Substitutions in a minibinder against a NusB/RsmB/TIM44 domain

The target is a bacterial NusB/RsmB/TIM44 domain-containing protein.

Target sequence: MPETKAAVKDKKPSKNARKSAARLVAAQLVYEYFLTKTPLAELAADYQYNRVNTPIDEEGEDKMVPADIIMLKHILDTVAVQEKVLTDLVQGQRMNKNKEPELLLEAIMLCAAAELFTSADQGIDKPIIINDYLHVTRAFFDDNEVHFVNGTLDSIAKLLS

Starting binder sequence: MSEKFVKALRNFLLLVKEYRKERREGDYEYIIGYGAQQLAYTAERLGEDPEEVIKAAKKLAEESDDELVKKGFKILESFLKRVNRRKRR

Co-folded model of the target and the binder:
Amino acid sequence: MPETKAAVKDKKPSKNARKSAARLVAAQLVYEYFLTKTPLAELAADYQYNRVNTPIDEEGEDKMVPADIIMLKHILDTVAVQEKVLTDLVQGQRMNKNKEPELLLEAIMLCAAAELFTSADQGIDKPIIINDYLHVTRAFFDDNEVHFVNGTLDSIAKLLS
Amino acid sequence: MSEKFVKALRNFLLLVKEYRKERREGDYEYIIGYGAQQLAYTAERLGEDPEEVIKAAKKLAEESDDELVKKGFKILESFLKRVNRRKRR
């Protein structure tokens, strides 16, 4: 029987998958902000209108999971408005202050701090936020960085409670 | 290329080089896609010549004959070409 490519790859992204993608994309866009100085609002719009439905392979149909746009904009707006406060939180609670973190790792922690900062208003438990950003960290880094992020975010969460 | 961008490019390819060692093959293209797309748009905003970025990435990728590293480079190359085509200087 000829195969049907079938709804096989029609694993429509769940709400959770779209939210996980939003956290990953937020970290990537904050990283781009660090490298280019492009305002985060401009980067969010560029993602929404130009990047979100781009296939991995130019002629393929495999696409990255589209980020939840509402969540993405919330994270980036919080970072933009509260950048100094959140940067100071991350820098003050780092587990290892004598090592300069990778810029992407800093971007992940800044996004996580933004969500921790607004967690009560968003109705999301802080441990859930931390766990999701550890998954983002593991997408790009090894166990050492994951441990470092966990300790840093746990310390931030305790300060904010 | 700026030092920060060269470091970002090197870190991306290091991730690609290490990925198969500890992670399931099925998630590779998905995660690498996010990183490659971001680097391509970063290069565009910094005004980097995409052909020079491709050349540098190819040189770094040639340190390995691993098929996953080769695929990661191809994903990055594809995004660099696509982003450049939609944008004028």

Every structure here is a computed model of binder and target, and every binding outcome is a prediction drawn from those models, not a measurement.

Problem: What happens when p.Tyr34Ser shrinks a side chain in helix 2 of the starting binder?

Solution: The mutant is predicted to bind more tightly and becomes the current lead. Tyr34 lies against target Leu24, Val25 and Met64 and hydrogen bonds to the Val65 backbone. Serine instead bonds to target Gln28, while binder Gln37 gains a bond to target Thr54. A small polar group may let the helix settle better.

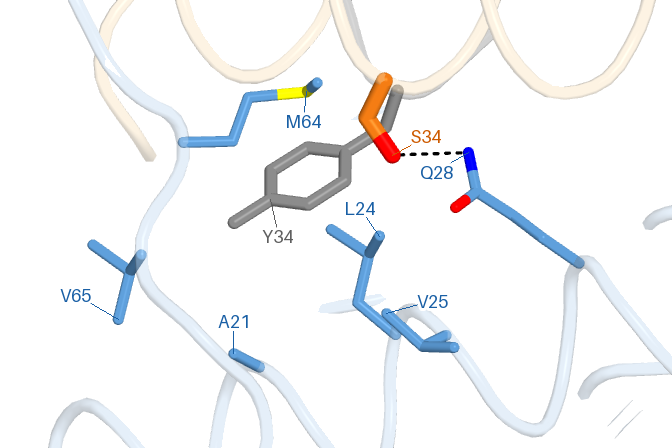
The site of p.Tyr34Ser, with the old side chain gray, the new one orange, and target residues including Leu24, Gln28 and Met64 blue. Here and below, any dashes link polar atoms that lie close in one sampled model; a bond that most other predictions lack is treated as absent in the text.

Problem: With Ser34 in place, how does p.Tyr41Arg in helix 2 fare?

Solution: It is predicted to bind far more weakly. Tyr41 rests against target Arg51. Arginine keeps that contact and adds a salt bridge to target Asp46, but placing a positive charge beside Arg51 and giving up the ring probably cost more than the bridge returns.

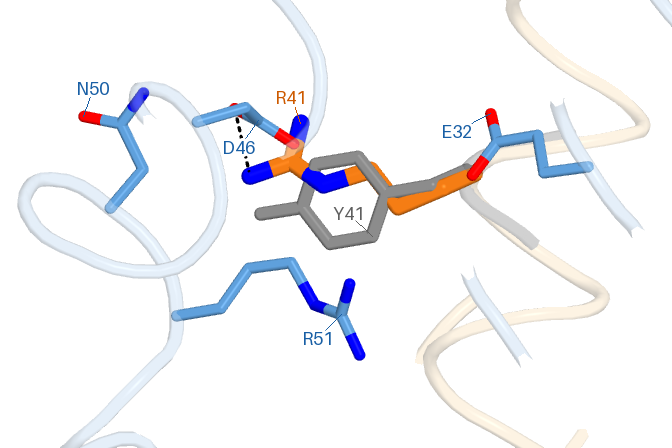
Substitution p.Tyr41Arg beside target Asp46 and Arg51.

Problem: What comes of combining p.Phe5Tyr, p.Ile31Leu and p.Lys87Leu?

Solution: Predicted binding is much weaker. Binder positions 5 and 87 make no lasting target contact. In helix 2, Ile31 touches target Ala139 and Phe140, whereas leucine reaches only Ala139; binder Phe79 also loses target Ile56. Leucine's branching may fit this hydrophobic patch less well, though the other substitutions could contribute.

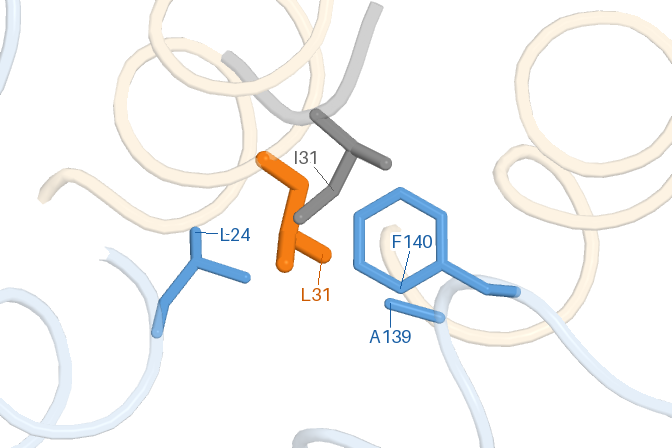
Substitution p.Ile31Leu with target Leu24, Ala139 and Phe140.

Problem: How do p.Leu46Met, p.Lys71Asp and p.Ser78Lys act together?

Solution: This mutant is expected to bind far more weakly. Binder residue 46 moves from target Thr36 to Leu35, Lys78 forms a salt bridge with target Asp57, and residue 71 stays off the interface. Meanwhile binder Ile31 loses target Ala139 and Phe140, which may outweigh the new charge pair.

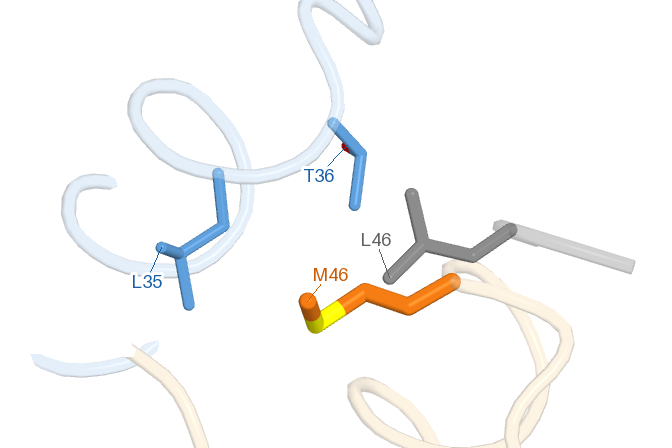
Substitution p.Leu46Met near target Leu35 and Thr36.

Problem: Does reversing a charge in helix 2 with p.Glu29Arg matter?

Solution: Predicted binding is essentially unchanged, and the current lead stays. Glu29 sits near the similarly charged target Asp62, while arginine pairs with both Asp57 and Asp62 and touches Ile56. These contacts look favorable and do not explain the lack of gain.

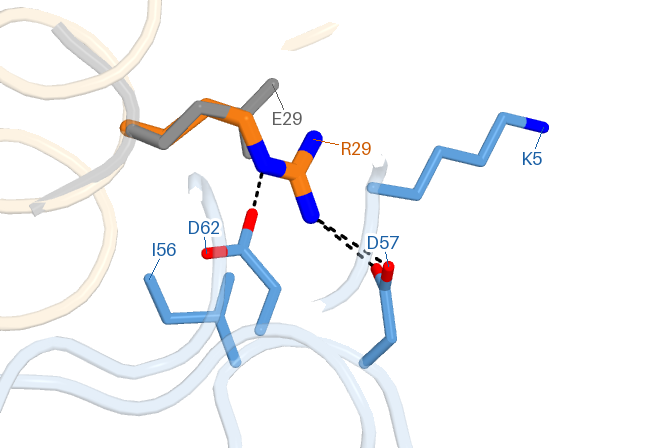
Substitution p.Glu29Arg among target Ile56, Asp57 and Asp62.

Problem: What does p.Glu18Phe do in helix 1?

Solution: The mutant is predicted to bind more weakly. Phenylalanine removes a negative charge near target Asp142 and lies against Phe140, Phe141 and Asp142. However, binder Ile31 loses Phe140, so the new ring may be displacing a useful contact.

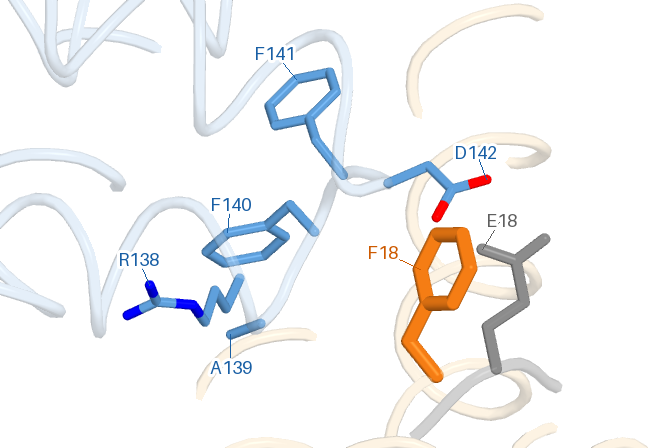
Substitution p.Glu18Phe by target Phe140, Phe141 and Asp142, with the old binder superimposed on the new pose.

Problem: What follows from p.Asn11Asp, p.Ile31Pro and p.Arg82Tyr?

Solution: Weaker binding is predicted. Asn11 hydrogen bonds to target Glu102, where aspartate brings a like charge. Arg82 in helix 4 bonds to the target backbone at Pro55 and Ile56, whereas tyrosine only leans on Thr54. Pro31 retains target Ala139 and Phe140 but could strain its helix. Any of these might be responsible.

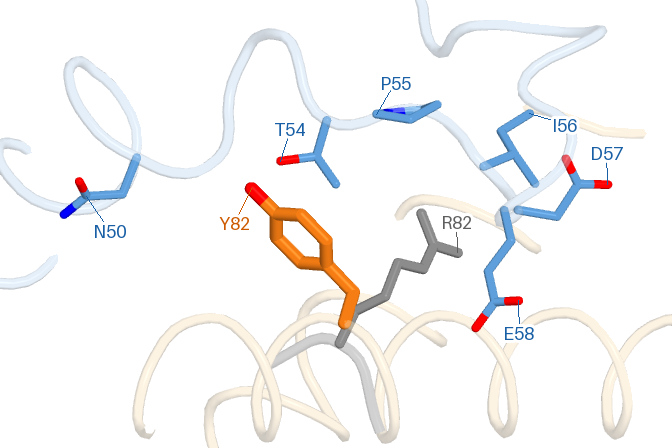
Substitution p.Arg82Tyr along the target stretch from Thr54 to Glu58.

Problem: How does the binder respond to p.Glu25Asn, p.Arg45Leu and p.Leu46Val?

Solution: It is predicted to bind far more weakly, and the model cannot place it reliably. In the current lead, Glu25 touches target His135 and Arg138, Leu46 touches target Thr36, and Arg45 forms salt bridges with target Glu32, Glu42 and Asp46. Leaving that acidic cluster without its positive partner is a plausible cause, though not an isolated one.

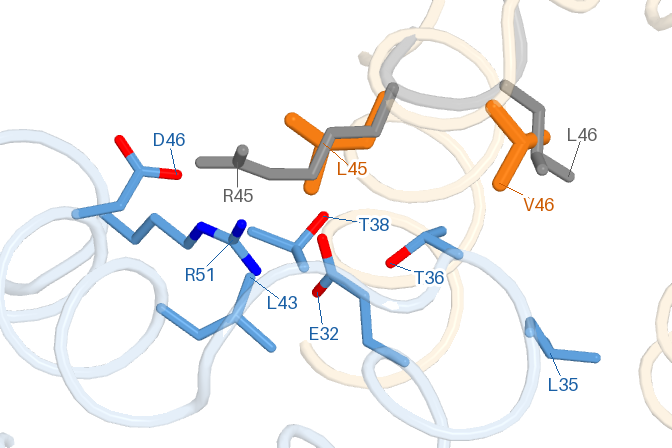
Substitutions p.Arg45Leu and p.Leu46Val, overlaid on the earlier pose, near target Glu32, Thr36 and Asp46.

Problem: What is the effect of p.Tyr41Val?

Solution: Modelled binding weakens sharply. Valine still touches target Arg51, but binder Ile31 loses target Phe140. Since both valine and arginine fare poorly here, tyrosine's broad ring probably offers Arg51 a surface that neither can match.

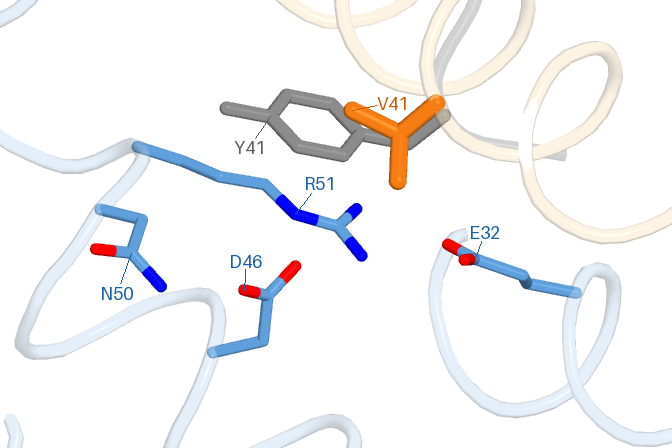
Substitution p.Tyr41Val next to target Asn50 and Arg51.

Problem: What results from p.Lys4Leu, p.Gly33Ala and p.Gln37Asn?

Solution: This mutant is predicted to bind more tightly, and all three substitutions join Ser34 in the current lead. Leu4 in helix 1 keeps lysine's contact with target Leu103 and adds target Leu35. Ala33 rests on target Ile56, which glycine only grazes. The shorter Asn37 gives up hydrogen bonds to target Arg51 and Thr54, while binder Tyr30 and Tyr41 gain bonds to the target backbone at Val65 and Asn50, respectively. Better hydrophobic fit may explain the gain, but the credit belongs to the set.

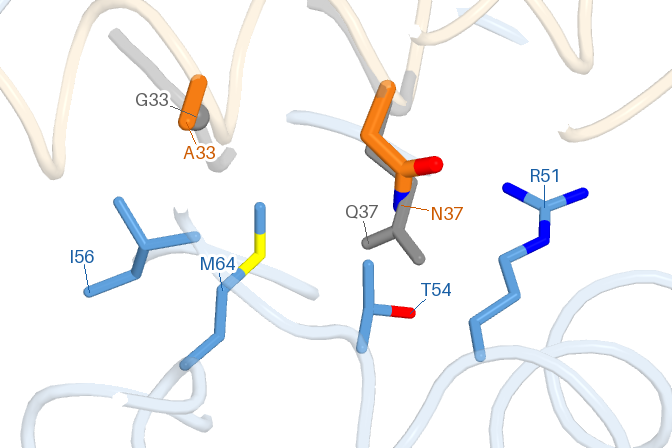
Substitutions p.Gln37Asn and p.Gly33Ala with target Arg51, Thr54, Ile56 and Met64.

Problem: How does this lead take p.Glu29Arg, p.Ile31Pro and p.Phe79Tyr?

Solution: The mutant is expected to bind more weakly. Arg29 pairs with target Asp57 and Asp62, and Pro31 keeps isoleucine's partners. Binder residue 79 leaves target Met64 for Thr54 and bonds to the Pro55 backbone, which binder Arg82 releases. That bond is thus only exchanged, and proline, lacking a backbone amide hydrogen, may unsettle helix 2.

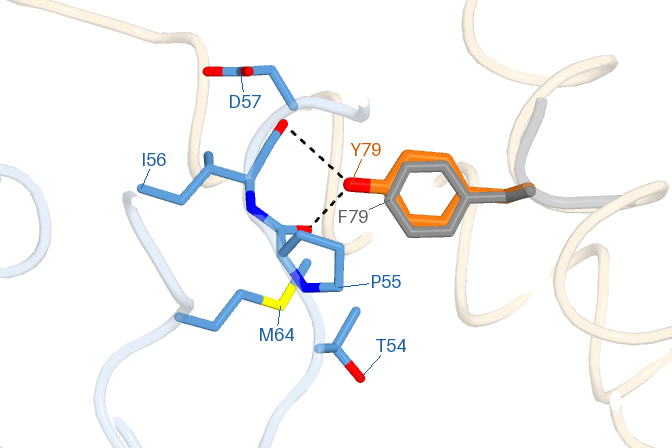
Substitution p.Phe79Tyr near target Thr54, Pro55 and Met64.

Problem: What happens with p.Glu18Ile, p.Tyr28Ser and p.Tyr30Glu?

Solution: Far weaker binding is predicted. Tyr30 in helix 2 spans target Ile56, Met64 and Val65 and bonds to the Val65 backbone; glutamate merely touches Val65. Ile18 gains target Phe140 and Phe141 as binder Ile31 loses Phe140, and binder position 28 has no stable contact either way. Losing the Tyr30 ring is a likely contributor.

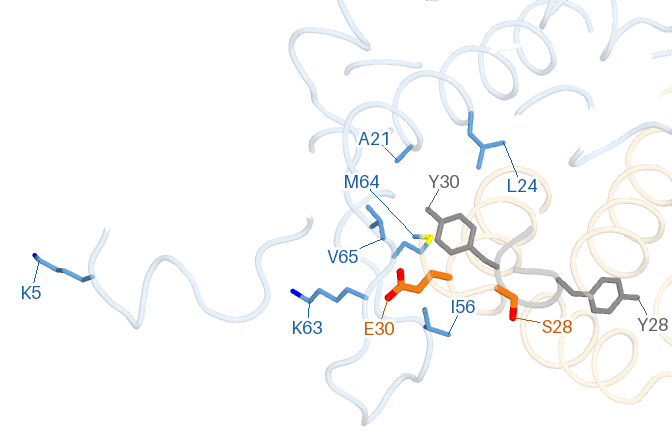
Substitutions p.Tyr30Glu and p.Tyr28Ser with target Ile56, Met64 and Val65.

Problem: What does adding a side chain to helix 2 with p.Gly35Leu do?

Solution: The binder is predicted to bind more weakly. Glycine just brushes target Gln28. Leucine reaches target Tyr31 and Phe140, but the binder shifts and its Tyr41 loses the bond to target Asn50, suggesting that the extra bulk is awkward to accommodate.

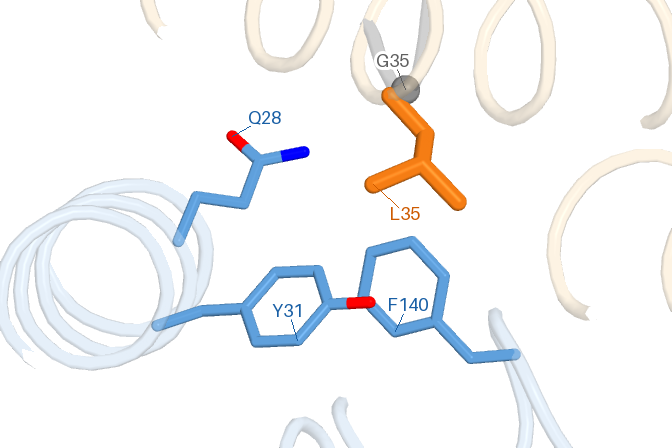
Substitution p.Gly35Leu facing target Gln28, Tyr31 and Phe140.

Problem: And if p.Gly35Leu comes with p.Glu18Ile and p.Glu29Arg?

Solution: Predicted binding roughly matches that of the current lead, which is retained. The new leucine again meets target Tyr31 and Phe140, Arg29 pairs with target Asp57, and Ile18 finds no regular partner. The added substitutions seem to offset leucine's cost, though their shares cannot be separated.

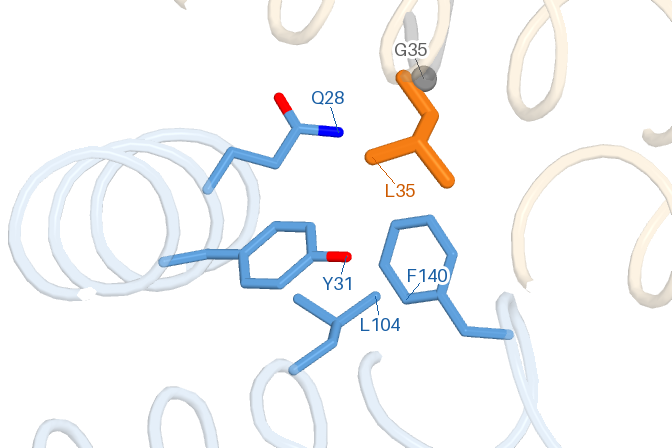
Substitution p.Gly35Leu amid target Gln28, Tyr31, Leu104 and Phe140.

Problem: How does p.Tyr30Glu fare alone?

Solution: It is predicted to bind much more weakly. Glutamate keeps target Met64 and Val65, including the backbone bond, but loses Ile56, and binder Tyr41 no longer bonds to target Asn50. These nonpolar loop residues apparently suit an aromatic ring far better than a carboxylate, which is costly to remove from water.

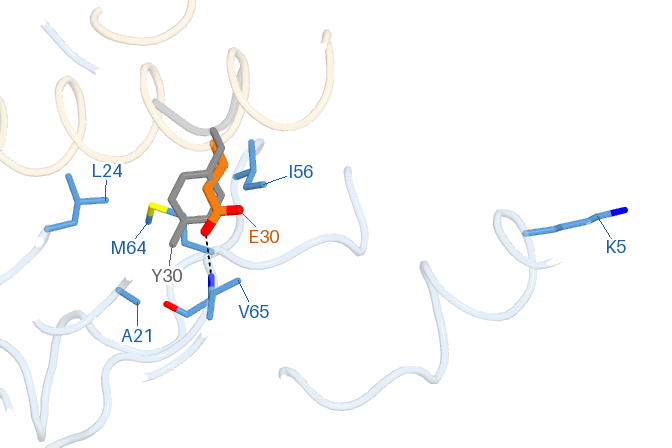
Substitution p.Tyr30Glu beside target Ile56, Met64 and Val65.

Problem: What is the outcome of p.Arg24Asn, p.Ser34Ile and p.Arg45Lys?

Solution: The models predict weaker binding. Binder loop position 24 makes no persistent contact. Ile34 touches target Leu24 and Gln28 but cannot form serine's hydrogen bond to Gln28. Lys45 keeps salt bridges to target Glu32 and Asp46 and misses Glu42, perhaps because its charged tip is narrower than arginine's. Either polar loss could matter.

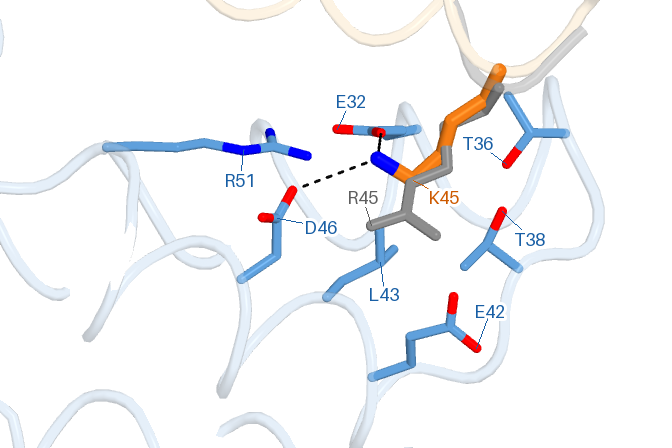
Substitution p.Arg45Lys among target Glu32, Glu42 and Asp46.

Problem: What does p.Leu4Glu do in helix 1?

Solution: This mutant is predicted to bind far more weakly. Glutamate keeps target Leu103 but loses target Leu35, and binder Tyr30 loses target Ile56 and its bond to Val65. A negative charge appears poorly suited to this pair of leucines.

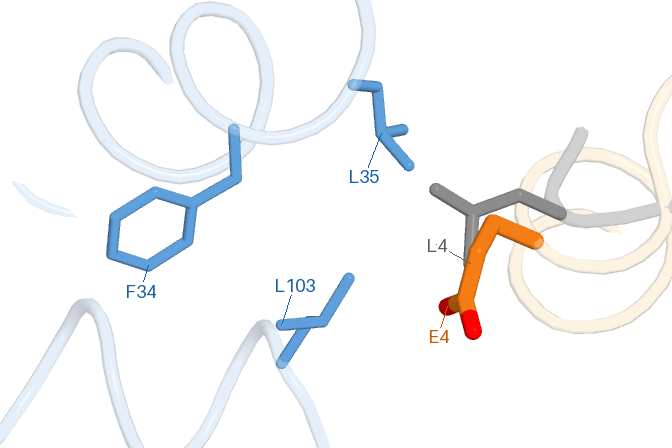
Substitution p.Leu4Glu by target Phe34, Leu35 and Leu103.

Problem: How do p.Glu29Asp, p.Tyr41Ile and p.Leu46Glu fare together?

Solution: Much weaker binding is predicted, with no trustworthy arrangement of the complex from which to read new contacts. In the current lead, Glu29 only skims target Ile56, Tyr41 engages target Asn50 and Arg51, and Leu46 meets target Thr36. Removing the ring again may be harmful, as may adding an acid near the target's acidic cluster.

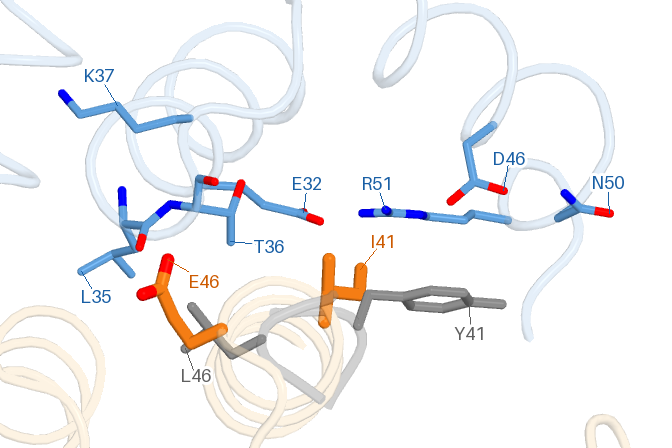
Substitutions p.Tyr41Ile and p.Leu46Glu, overlaid on the earlier pose, near target Thr36, Asn50 and Arg51.

The best design carries p.Lys4Leu, p.Gly33Ala, p.Tyr34Ser and p.Gln37Asn. It is predicted to bind far more tightly than the starting binder, with a confidently modelled interface.

Final binder sequence: MSELFVKALRNFLLLVKEYRKERREGDYEYIIASGANQLAYTAERLGEDPEEVIKAAKKLAEESDDELVKKGFKILESFLKRVNRRKRR

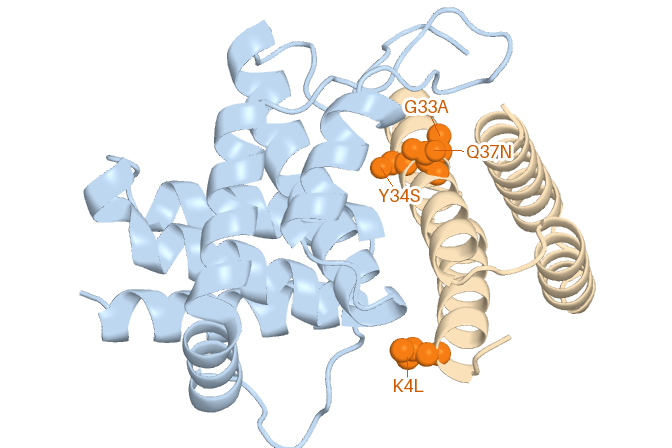
The final complex, with the target pale blue, the binder pale orange and side chains that differ from the start as orange spheres.

Against this target, the predictions favor an interface built around binder helix 2. They prefer aromatic Tyr30 against target Ile56, Met64 and Val65, aromatic Tyr41 against target Arg51, and small, polar Ser34 beside target Gln28. Combined substitutions give less direct support to Arg45 at the target's acidic cluster, Ile31 on target Ala139 and Phe140, and compact Ala33 with Asn37. On the flanking helices, the favored design places hydrophobic Leu4 against target Leu35 and Leu103, neutral Asn11 at target Glu102, and Arg82 at the target's Pro55 backbone.

The predictions disfavor acids at binder positions 4 and 30, loss of the ring at 41, and bulky hydrophobic residues introduced alone at 18 or 35. Added salt bridges bring no predicted gain in these mutants, so a new contact is best weighed against whatever it displaces.